The surface this nanobody covered on its target, an ABM domain-containing protein from Pseudomonadota, was made up of β-strands, the helices beside them and a connecting loop. It mixed aliphatic and aromatic side chains with charged ones.

Target sequence: MKHLIVSYAIKPDLVEENARLIRAVFDELNAQSPKGLRYAALRDDNGRFVHIVEQADGAPGLEEHASFRAFQKSFGDRCSARPEVRELAIIGAYAMMQDAAEYPAAG

Starting nanobody: QVQLQESGGGLVQAGGSLRLSCAASGNISSALEMGWYRQAPGKEREFVAGIAVFLTYYADSVKGRFTISRDNAKNTVYLQMNSLKPEDTAVYYCAARYSSNSPPYWGQGTQVTVSS

Computed backbone of the complex, before any changes:
């Protein structure tokens, strides 16, 4: 299983469009619940985006989804700089990227 | 050890098209990033196009004219080059990076010559 981080900056005029395209990807993924993929996308206040991807070997890629192909279209034109891709080793993770309704109730 | 072999270069008139291929001996789906670079005489090698996991990106000079793609079943990366200009004349190199801490593997290069 690979753990990857991709980071990039988006031109100011296109930050909200980039975010909209990403939200459409997560709407599709959440509806389909594909196996072998864990994926999160985050942004800051300055037009920087970070994608964290875990993908099982042999699992279908993100490009099999129409919303992801829409996000990819003209991606380079939206960027203000070339993206950086890094492979990472996990040291740990705890209860990340969940809304409060998904936490166990205090018992 | 990964070996990369480019093909598809040649002589073409301005406005024409070429498709470059890069056949890899290693599994390209395992690569962090694959890309195309070019080097014109007397100039430094420059980035042309890249494909990483789920993103494609391009140098400003080729945006809208060049398209990078890959075929995992054939273990091959392509560069479709449309609307070619004399300024695109260069040796084109395929590169593959499999680790954040290692240098990329490079192919031998293929010559592209665009005549006016």
């Amino acid at each position: 299983m690979k753990h990857l981080i991709v980071s990039y900056a988006i031109k100011p005029d296109l930050v909200e469009e980039n975010a909209r395209l990403i939200r459409a990807v997560f709407d599709e993924l959440n509806a389909q619940s594909p196996k072998g993929l864990r994926y999160a996308a985050l942004r800051d206040d300055n037009g920087r985006f970070v994608h964290i991807v875990e993908q099982a070997d042999g699992a279908p890629g993100l490009e099999e989804h129409a919303s992801f192909r829409a996000f990819q279209k003209s991606f380079g034109d939206r960027c203000s700089a070339r993206p950086e891709v890094r492979e990472l080793a996990i040291i740990g993770a705890y209860a990340m990227m969940q809304d409060a309704a998904e936490y166990p109730a205090a018992g | 050890q990964v070996q990369l072999q480019e093909s598809g270069g040649g002589l073409v008139q301005a406005g024409g098209s070429l498709r470059l291929s890069c056949a890899a001996s290693g599994n390209i789906s395992s690569a962090l990033e694959m890309g195309w670079y070019r080097q014109a005489p007397g100039k430094e090698r420059e980035f042309v196009a890249g494909i990483a996991v789920f993103l494609t990106y391009y140098a400003d000079s080729v945006k809208g004219r060049f398209t990078i793609s890959r075929d995992n079943a054939k273990n091959t990366v392509y560069l479709q080059m449309n609307s070619l200009k004399p300024e695109d004349t260069a040796v084109y190199y395929c590169a593959a990076r499999y680790s954040s801490n290692s240098p990329p593997y490079w192919g031998q290069g293929t010559q592209v010559t665009v005549s006016s």

Residues are numbered sequentially along each chain, without an antibody numbering scheme. All structures and binding outcomes here came from calculation, and none was measured.

In the starting design, CDR2 made most of the contacts, reaching the target's strands, its helical residues L62, F68, F71 and F75, and its loop at R82 and P83. CDR1 and CDR3 lay near the target strand carrying V85 and E87. Each variant was built on the running best and compared with it.

## Variant 1: T56S

The binder's T56, in CDR2, only grazed the target's F75 and G76. Replacing it with serine was predicted to be tolerated, with no real change. S56 made the same marginal contact, so the threonine methyl seemed to matter little in this design. The starting design remained the running best.

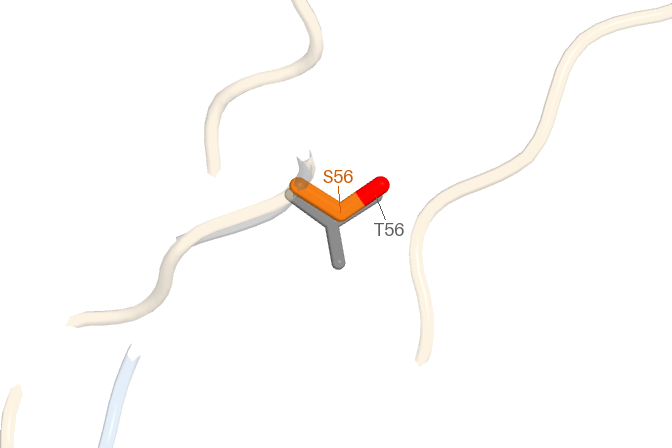
T56S, with no target residue near enough to draw; close-ups show the old side chain in gray, the new one in orange and target residues in blue. The close-ups each come from a single predicted structure, whose polar contacts are dashed; the discussion ignores those that don't recur across predictions.

## Variant 2: F54Y

F54 in CDR2 rested against the target's L62 and F68, and its backbone hydrogen-bonded to Q72. With tyrosine there, predicted affinity was about the same. Y54 kept F68 and the hydrogen bond but exchanged L62 for G61 and E63, apparently an even trade. It was not carried forward.

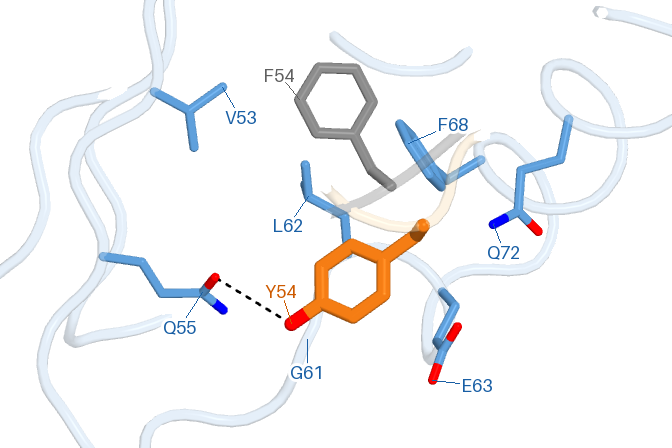
F54Y with target residues V53, Q55, G61, L62, E63, F68 and Q72.

## Variant 3: A52Y

The small CDR2 residue A52 touched only the target's V85. Tyrosine was predicted to be advantageous, and this variant became the running best.

Y52 kept V85 and reached R82 and P83 in the target loop. Elsewhere, the binder's V53 met V85, T56 hydrogen-bonded to Q72 and Y57 touched G76. The ring probably filled space that alanine had left open, offering a flat face to the proline and the aliphatic part of the arginine.

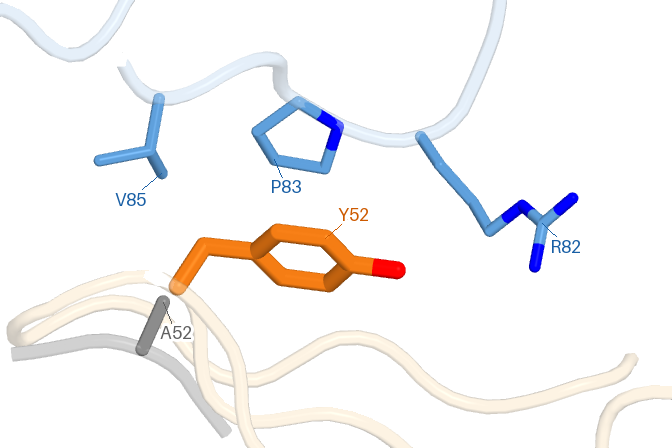
A52Y with target residues R82, P83 and V85.

## Variant 4: L32R

L32 in CDR1 lay against the target's V85 and E87. Arginine was disfavored by the calculation. R32 formed a salt bridge with E87 and touched L4, but the V85 contact went, as did a hydrogen bond from the binder's S100 to the E87 backbone. The ion pair apparently did not make up for those losses, and leucine stayed.

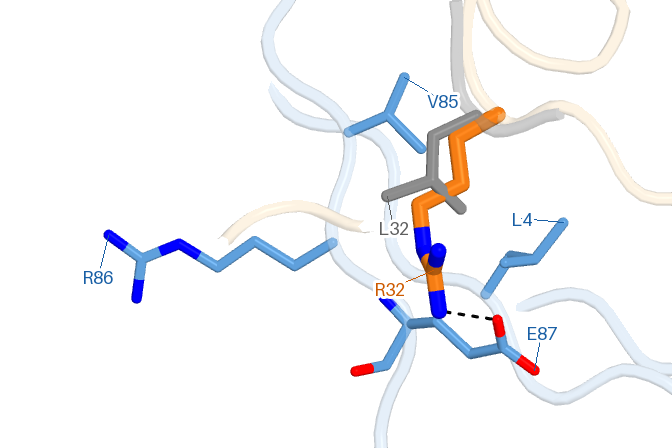
L32R with target residues L4, V85, R86 and E87.

## Variant 5: Y57P

Y57 in CDR2 spread across the target's G76, C79, A81, R82 and P83. Proline was predicted to be severely damaging. No reliable binding pose emerged, so there were no new contacts to interpret. Proline removes both the aromatic ring and a backbone NH and restricts the backbone, any of which could have contributed.

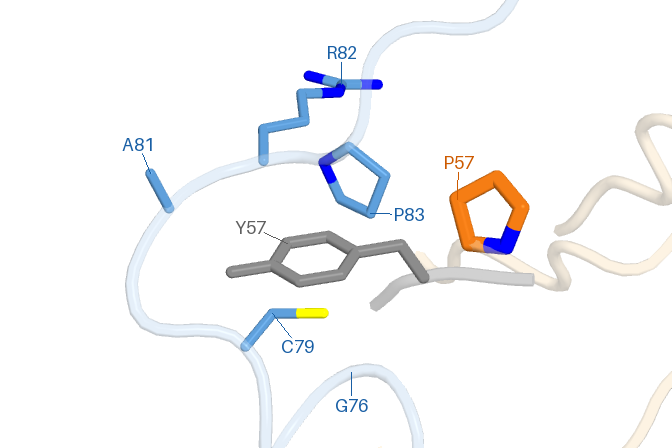
Y57P with target residues G76, C79, A81, R82 and P83.

## Variant 6: Y57F

This substitution removed only the hydroxyl from Y57, whose side chain covered the target's G76 and the loop from C79 to P83. The calculation found it essentially neutral. F57 touched the same residues, which suggested that the ring did the work. The running best kept tyrosine.

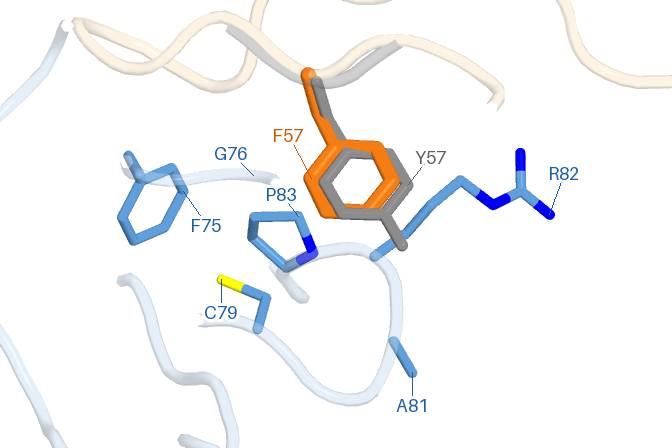
Y57F with target residues F75, G76, C79, A81, R82 and P83.

## Variant 7: S29T

The binder's S29, in CDR1, had no persistent contact with the target. Threonine left predicted binding about where it had been. T29 also stayed clear of the target, so its extra methyl presumably had nothing to act on. It was not kept.

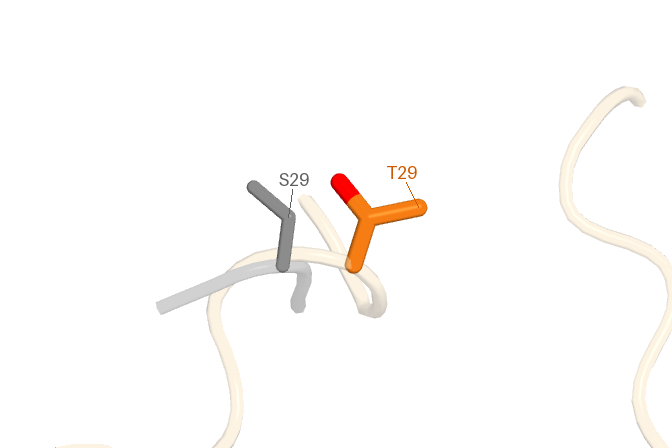
S29T, with no target residue near enough to draw.

## Variant 8: F54W

In the running best, F54 sat among the target's strand residues V6, H51 and V53 and helical residues L62 and F68. Tryptophan was predicted to boost binding and joined A52Y in the new running best.

W54 kept all those partners, added E63 and made the backbone hydrogen bond to Q72 seen in the starting design. The larger indole probably filled this mostly hydrophobic site more completely. Unlike tyrosine earlier, it reached E63 without giving up L62. The predicted gain came despite the binder's K63 approaching the like-charged target K11, and despite lost contacts at the binder's V53, T56 and Y57.

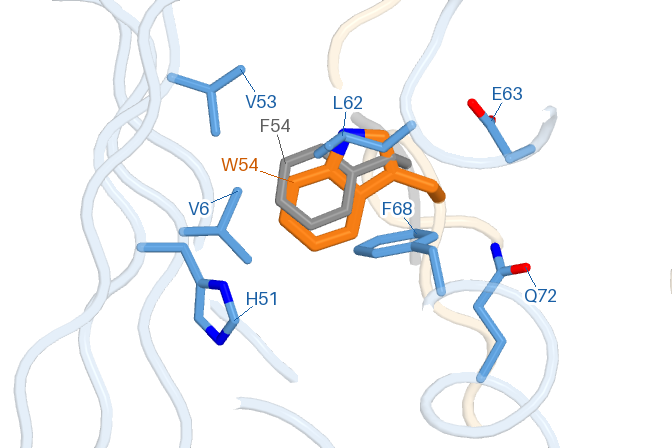
F54W with target residues V6, H51, V53, L62, E63, F68 and Q72.

## Variant 9: Y57E

Glutamate replaced Y57, which now lay over the target's C79, A81, R82 and P83. The result was a large predicted loss. E57 formed a salt bridge with R82, but the loop packing disappeared and the pose shifted. The binder's framework residues Y37 and F47 lost R82, and W54 lost L62. Some new contacts arose elsewhere, yet a charge seemed a poor replacement for the broad surface of a ring.

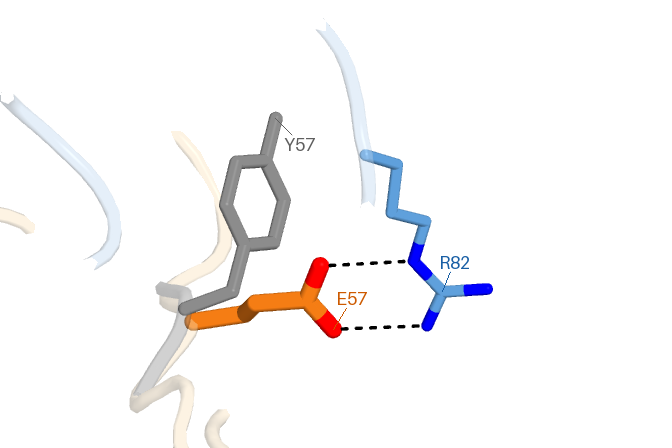
Y57E in superimposed models, with target residue R82.

## Variant 10: E33S

E33 in CDR1 just brushed the target's V85. Serine was predicted to be tolerated, without gain or loss. S33 made no lasting contact, suggesting that neither the charge nor the length of the glutamate mattered much. The running best was unchanged.

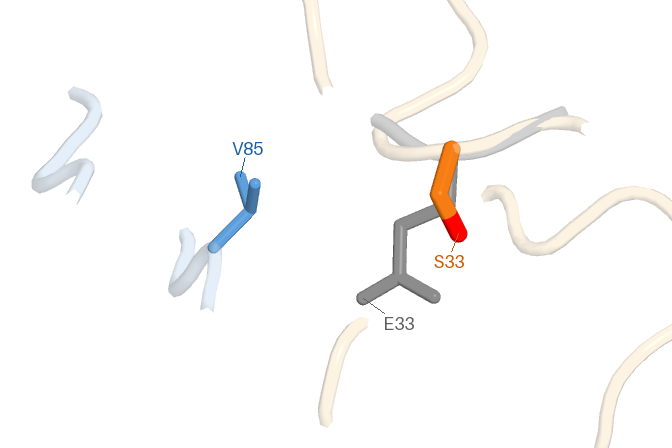
E33S with target residue V85.

## Variant 11: Y52N

The binder's Y52, lying against the target's R82, P83 and V85, was changed to asparagine. Predicted affinity decreased sharply, and the model could not place the binder with confidence. A short polar amide probably could not cover the nonpolar surface that the ring had covered.

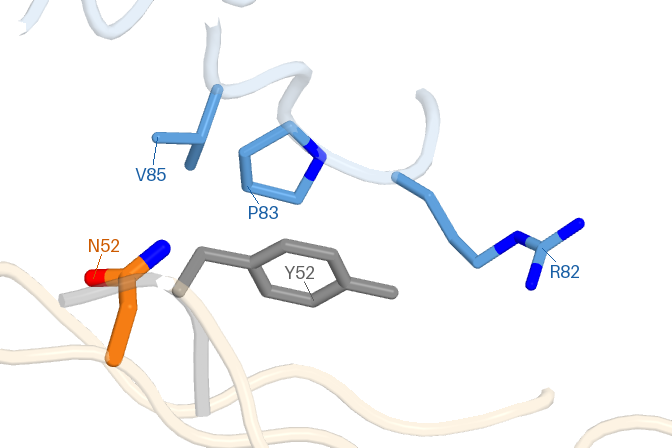
Y52N in superimposed models, with target residues R82, P83 and V85.

## Variant 12: Y52R

Arginine was next to replace Y52 and its contacts with the target's R82, P83 and V85. It was strongly disfavored by the calculation, again without a trustworthy pose. Arginine has the reach, but it lacks an aromatic ring and would bring positive charge close to R82, which may explain the result.

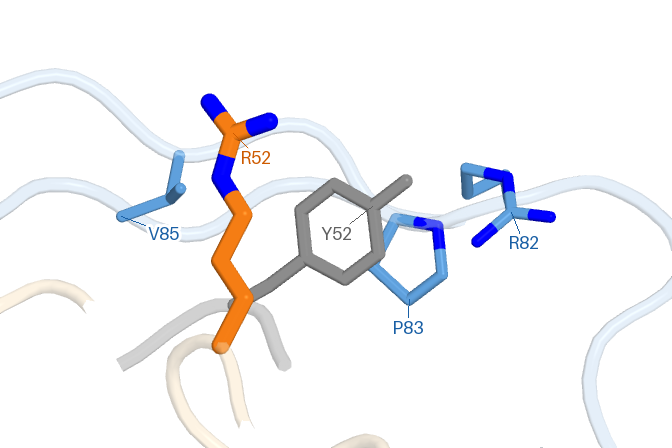
Y52R with target residues R82, P83 and V85.

## Variant 13: S100R

S100 in CDR3 touched the target's R86 and hydrogen-bonded to the backbone of E87. Arginine was predicted to diminish binding. R100 packed against E84 and formed a salt bridge with it, but gave up the hydrogen bond and sat near the positive R86. On a strand with alternating charges, repulsion from one neighbor probably offset attraction to the other. Serine stayed.

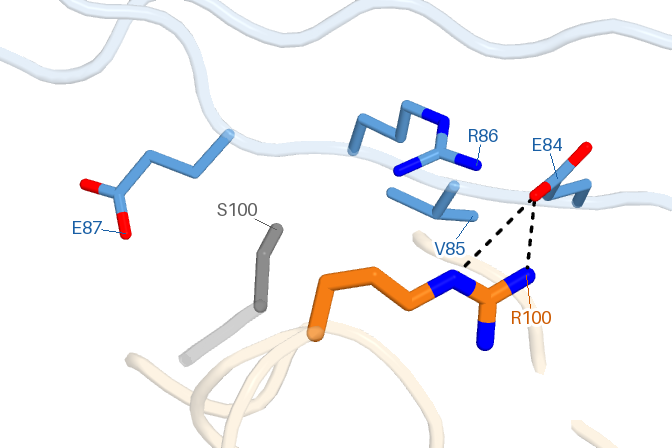
S100R with target residues E84, V85, R86 and E87.

## Variant 14: Y52D

Aspartate put a negative charge in place of Y52, the ring adjoining the target's R82, P83 and V85. This was predicted to be highly damaging. The binder adopted a different pose, in which D52 only skimmed V85 and did not pair with R82. Since neutral, positive and negative polar replacements had all produced large predicted losses, the missing ring was the likeliest shared cause.

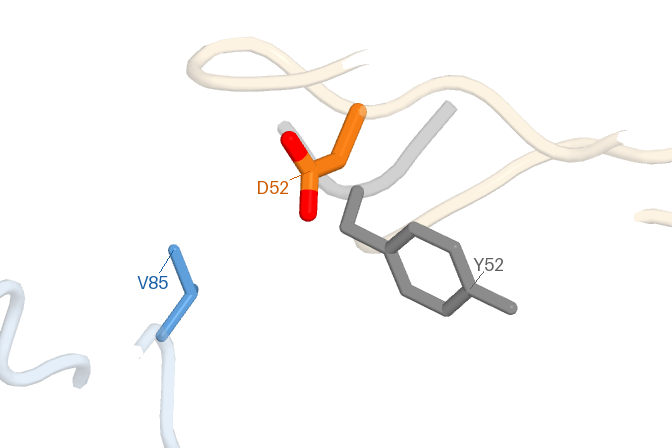
Y52D in superimposed models, with target residue V85.

## Variant 15: Y98K

Y98 in CDR3 made only glancing contact with the target's E87. With lysine, predicted affinity increased, and the running best now carried A52Y+F54W+Y98K.

K98 itself had no stable target contact. The binder's L32 and S99 gained contact with R86 and S100 with E84, while Y52 lost V85. The effect may have been indirect, with CDR3 settling differently along the strand, but the contacts did not establish why lysine was favored.

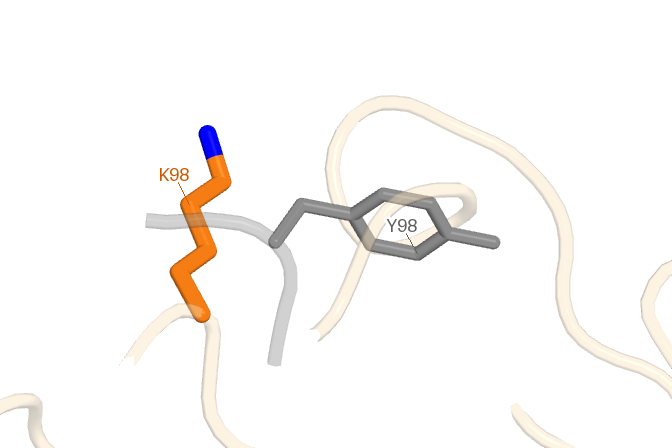
Y98K, with no target residue near enough to draw.

## Variant 16: L55D

L55 in CDR2 nestled against the target's aromatic Y8, F71 and F75. Aspartate brought a large predicted loss. D55 left that cluster, touching G76 and hydrogen-bonding to the backbone of F75 and G76. Among other rearrangements, the binder's W54 lost L62 and E63, and Y37 lost its hydrogen bond to R82. The new polar contacts apparently could not replace leucine's hydrophobic packing.

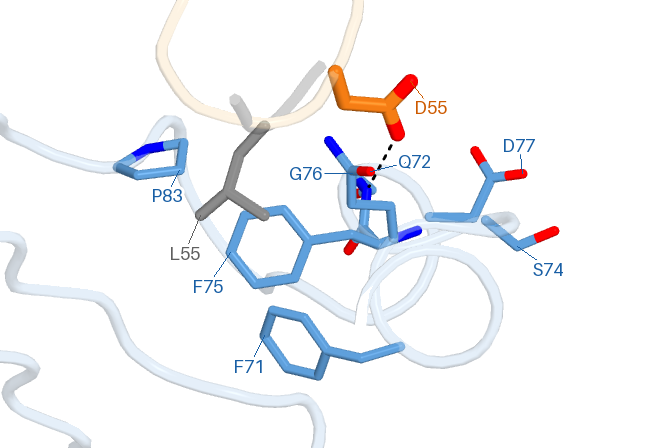
L55D with target residues F71, Q72, S74, F75, G76, D77 and P83.

## Variant 17: L32F

By now the binder's L32 touched the target's L4, V85, R86 and E87. Phenylalanine was heavily disfavored by the calculation. The pose shifted and F32 held no consistent contact, while the binder's Y52 lost P83, W54 lost E63 and L55 lost Y8. Considered alongside L32R, this suggested that the site suited leucine's size and shape, and that hydrophobicity alone was not enough.

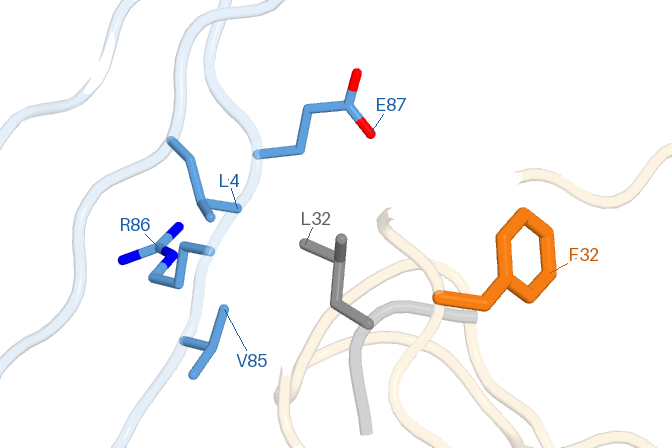
L32F with target residues L4, V85, R86 and E87.

## Variant 18: L55S

Serine replaced the binder's L55, the partner of the target's Y8, F71 and F75. It was predicted to diminish binding greatly. S55 only grazed F75 and G76. The binder's W54 picked up F71, but Y37 and F47 lost R82 and Y52 lost P83. Because serine is uncharged, the losses with both serine and aspartate pointed to the missing hydrophobic side chain.

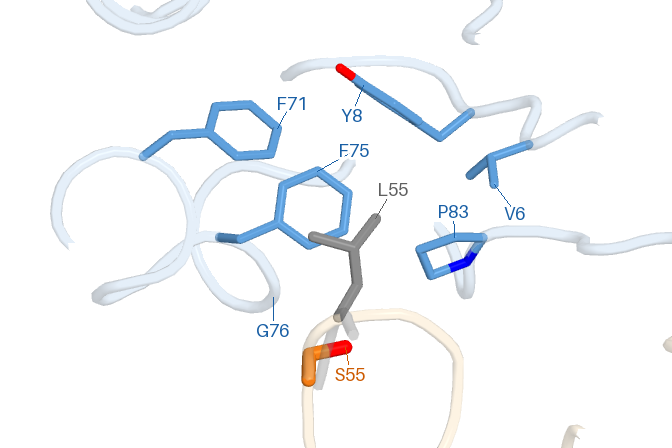
L55S with target residues V6, Y8, F71, F75, G76 and P83.

## Variant 19: T56S

T56S was tried again, now on the A52Y+F54W+Y98K background, where the binder's T56 still made little contact with the target's F75 and G76. This time the predicted loss was large. S56 made the same faint contact as threonine, so the contacts did not explain it. Tolerance in the starting design had not carried over, and threonine stayed.

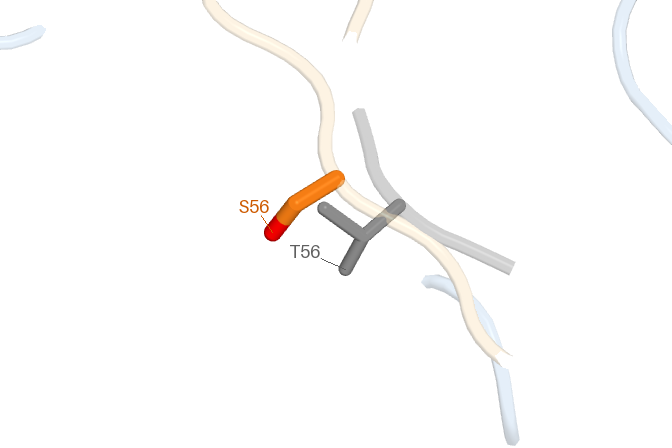
T56S, with no target residue near enough to draw.

## What the predictions favor

The best design overall was A52Y+F54W+Y98K. Its predicted binding was far better than that of the starting design, and its interface was modelled with confidence.

Final nanobody: QVQLQESGGGLVQAGGSLRLSCAASGNISSALEMGWYRQAPGKEREFVAGIYVWLTYYADSVKGRFTISRDNAKNTVYLQMNSLKPEDTAVYYCAARKSSNSPPYWGQGTQVTVSS

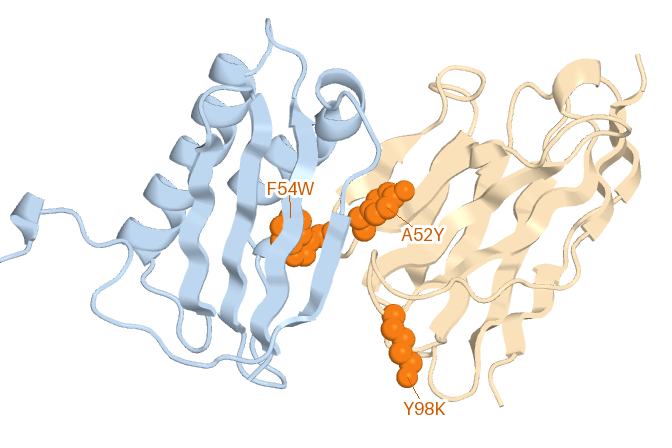
The final complex, with the target in pale blue, the binder in pale orange and side chains that differ from the start as orange spheres.

The predictions favored an interface carried by hydrophobic and aromatic side chains in CDR2. Binder position 54 did best with tryptophan, set among the target's V6, H51, L62, E63 and F68. Position 55 called for a nonpolar residue, here leucine, against Y8, F71 and F75. The target loop around R82 and P83 suited aromatic rings: tyrosine at binder position 52 and tyrosine or phenylalanine at 57, with framework Y37 and F47 also engaging R82.

Along the target strand from E84 to E87, the calculation preferred leucine at binder position 32 and serine at 100, which finally hydrogen-bonded to the V85 backbone. Lysine at 98 and threonine at 56 were favored in the final design for reasons the contacts left unclear.

The substitutions to avoid were polar or charged ones at binder positions 52 and 55, proline or glutamate at 57, arginine or phenylalanine at 32, and arginine at 100. Every substitution that formed a new salt bridge, whether to the target's R82, E84 or E87, lowered predicted binding, so the predictions favored keeping well-fitted contacts over trading them for charge pairs.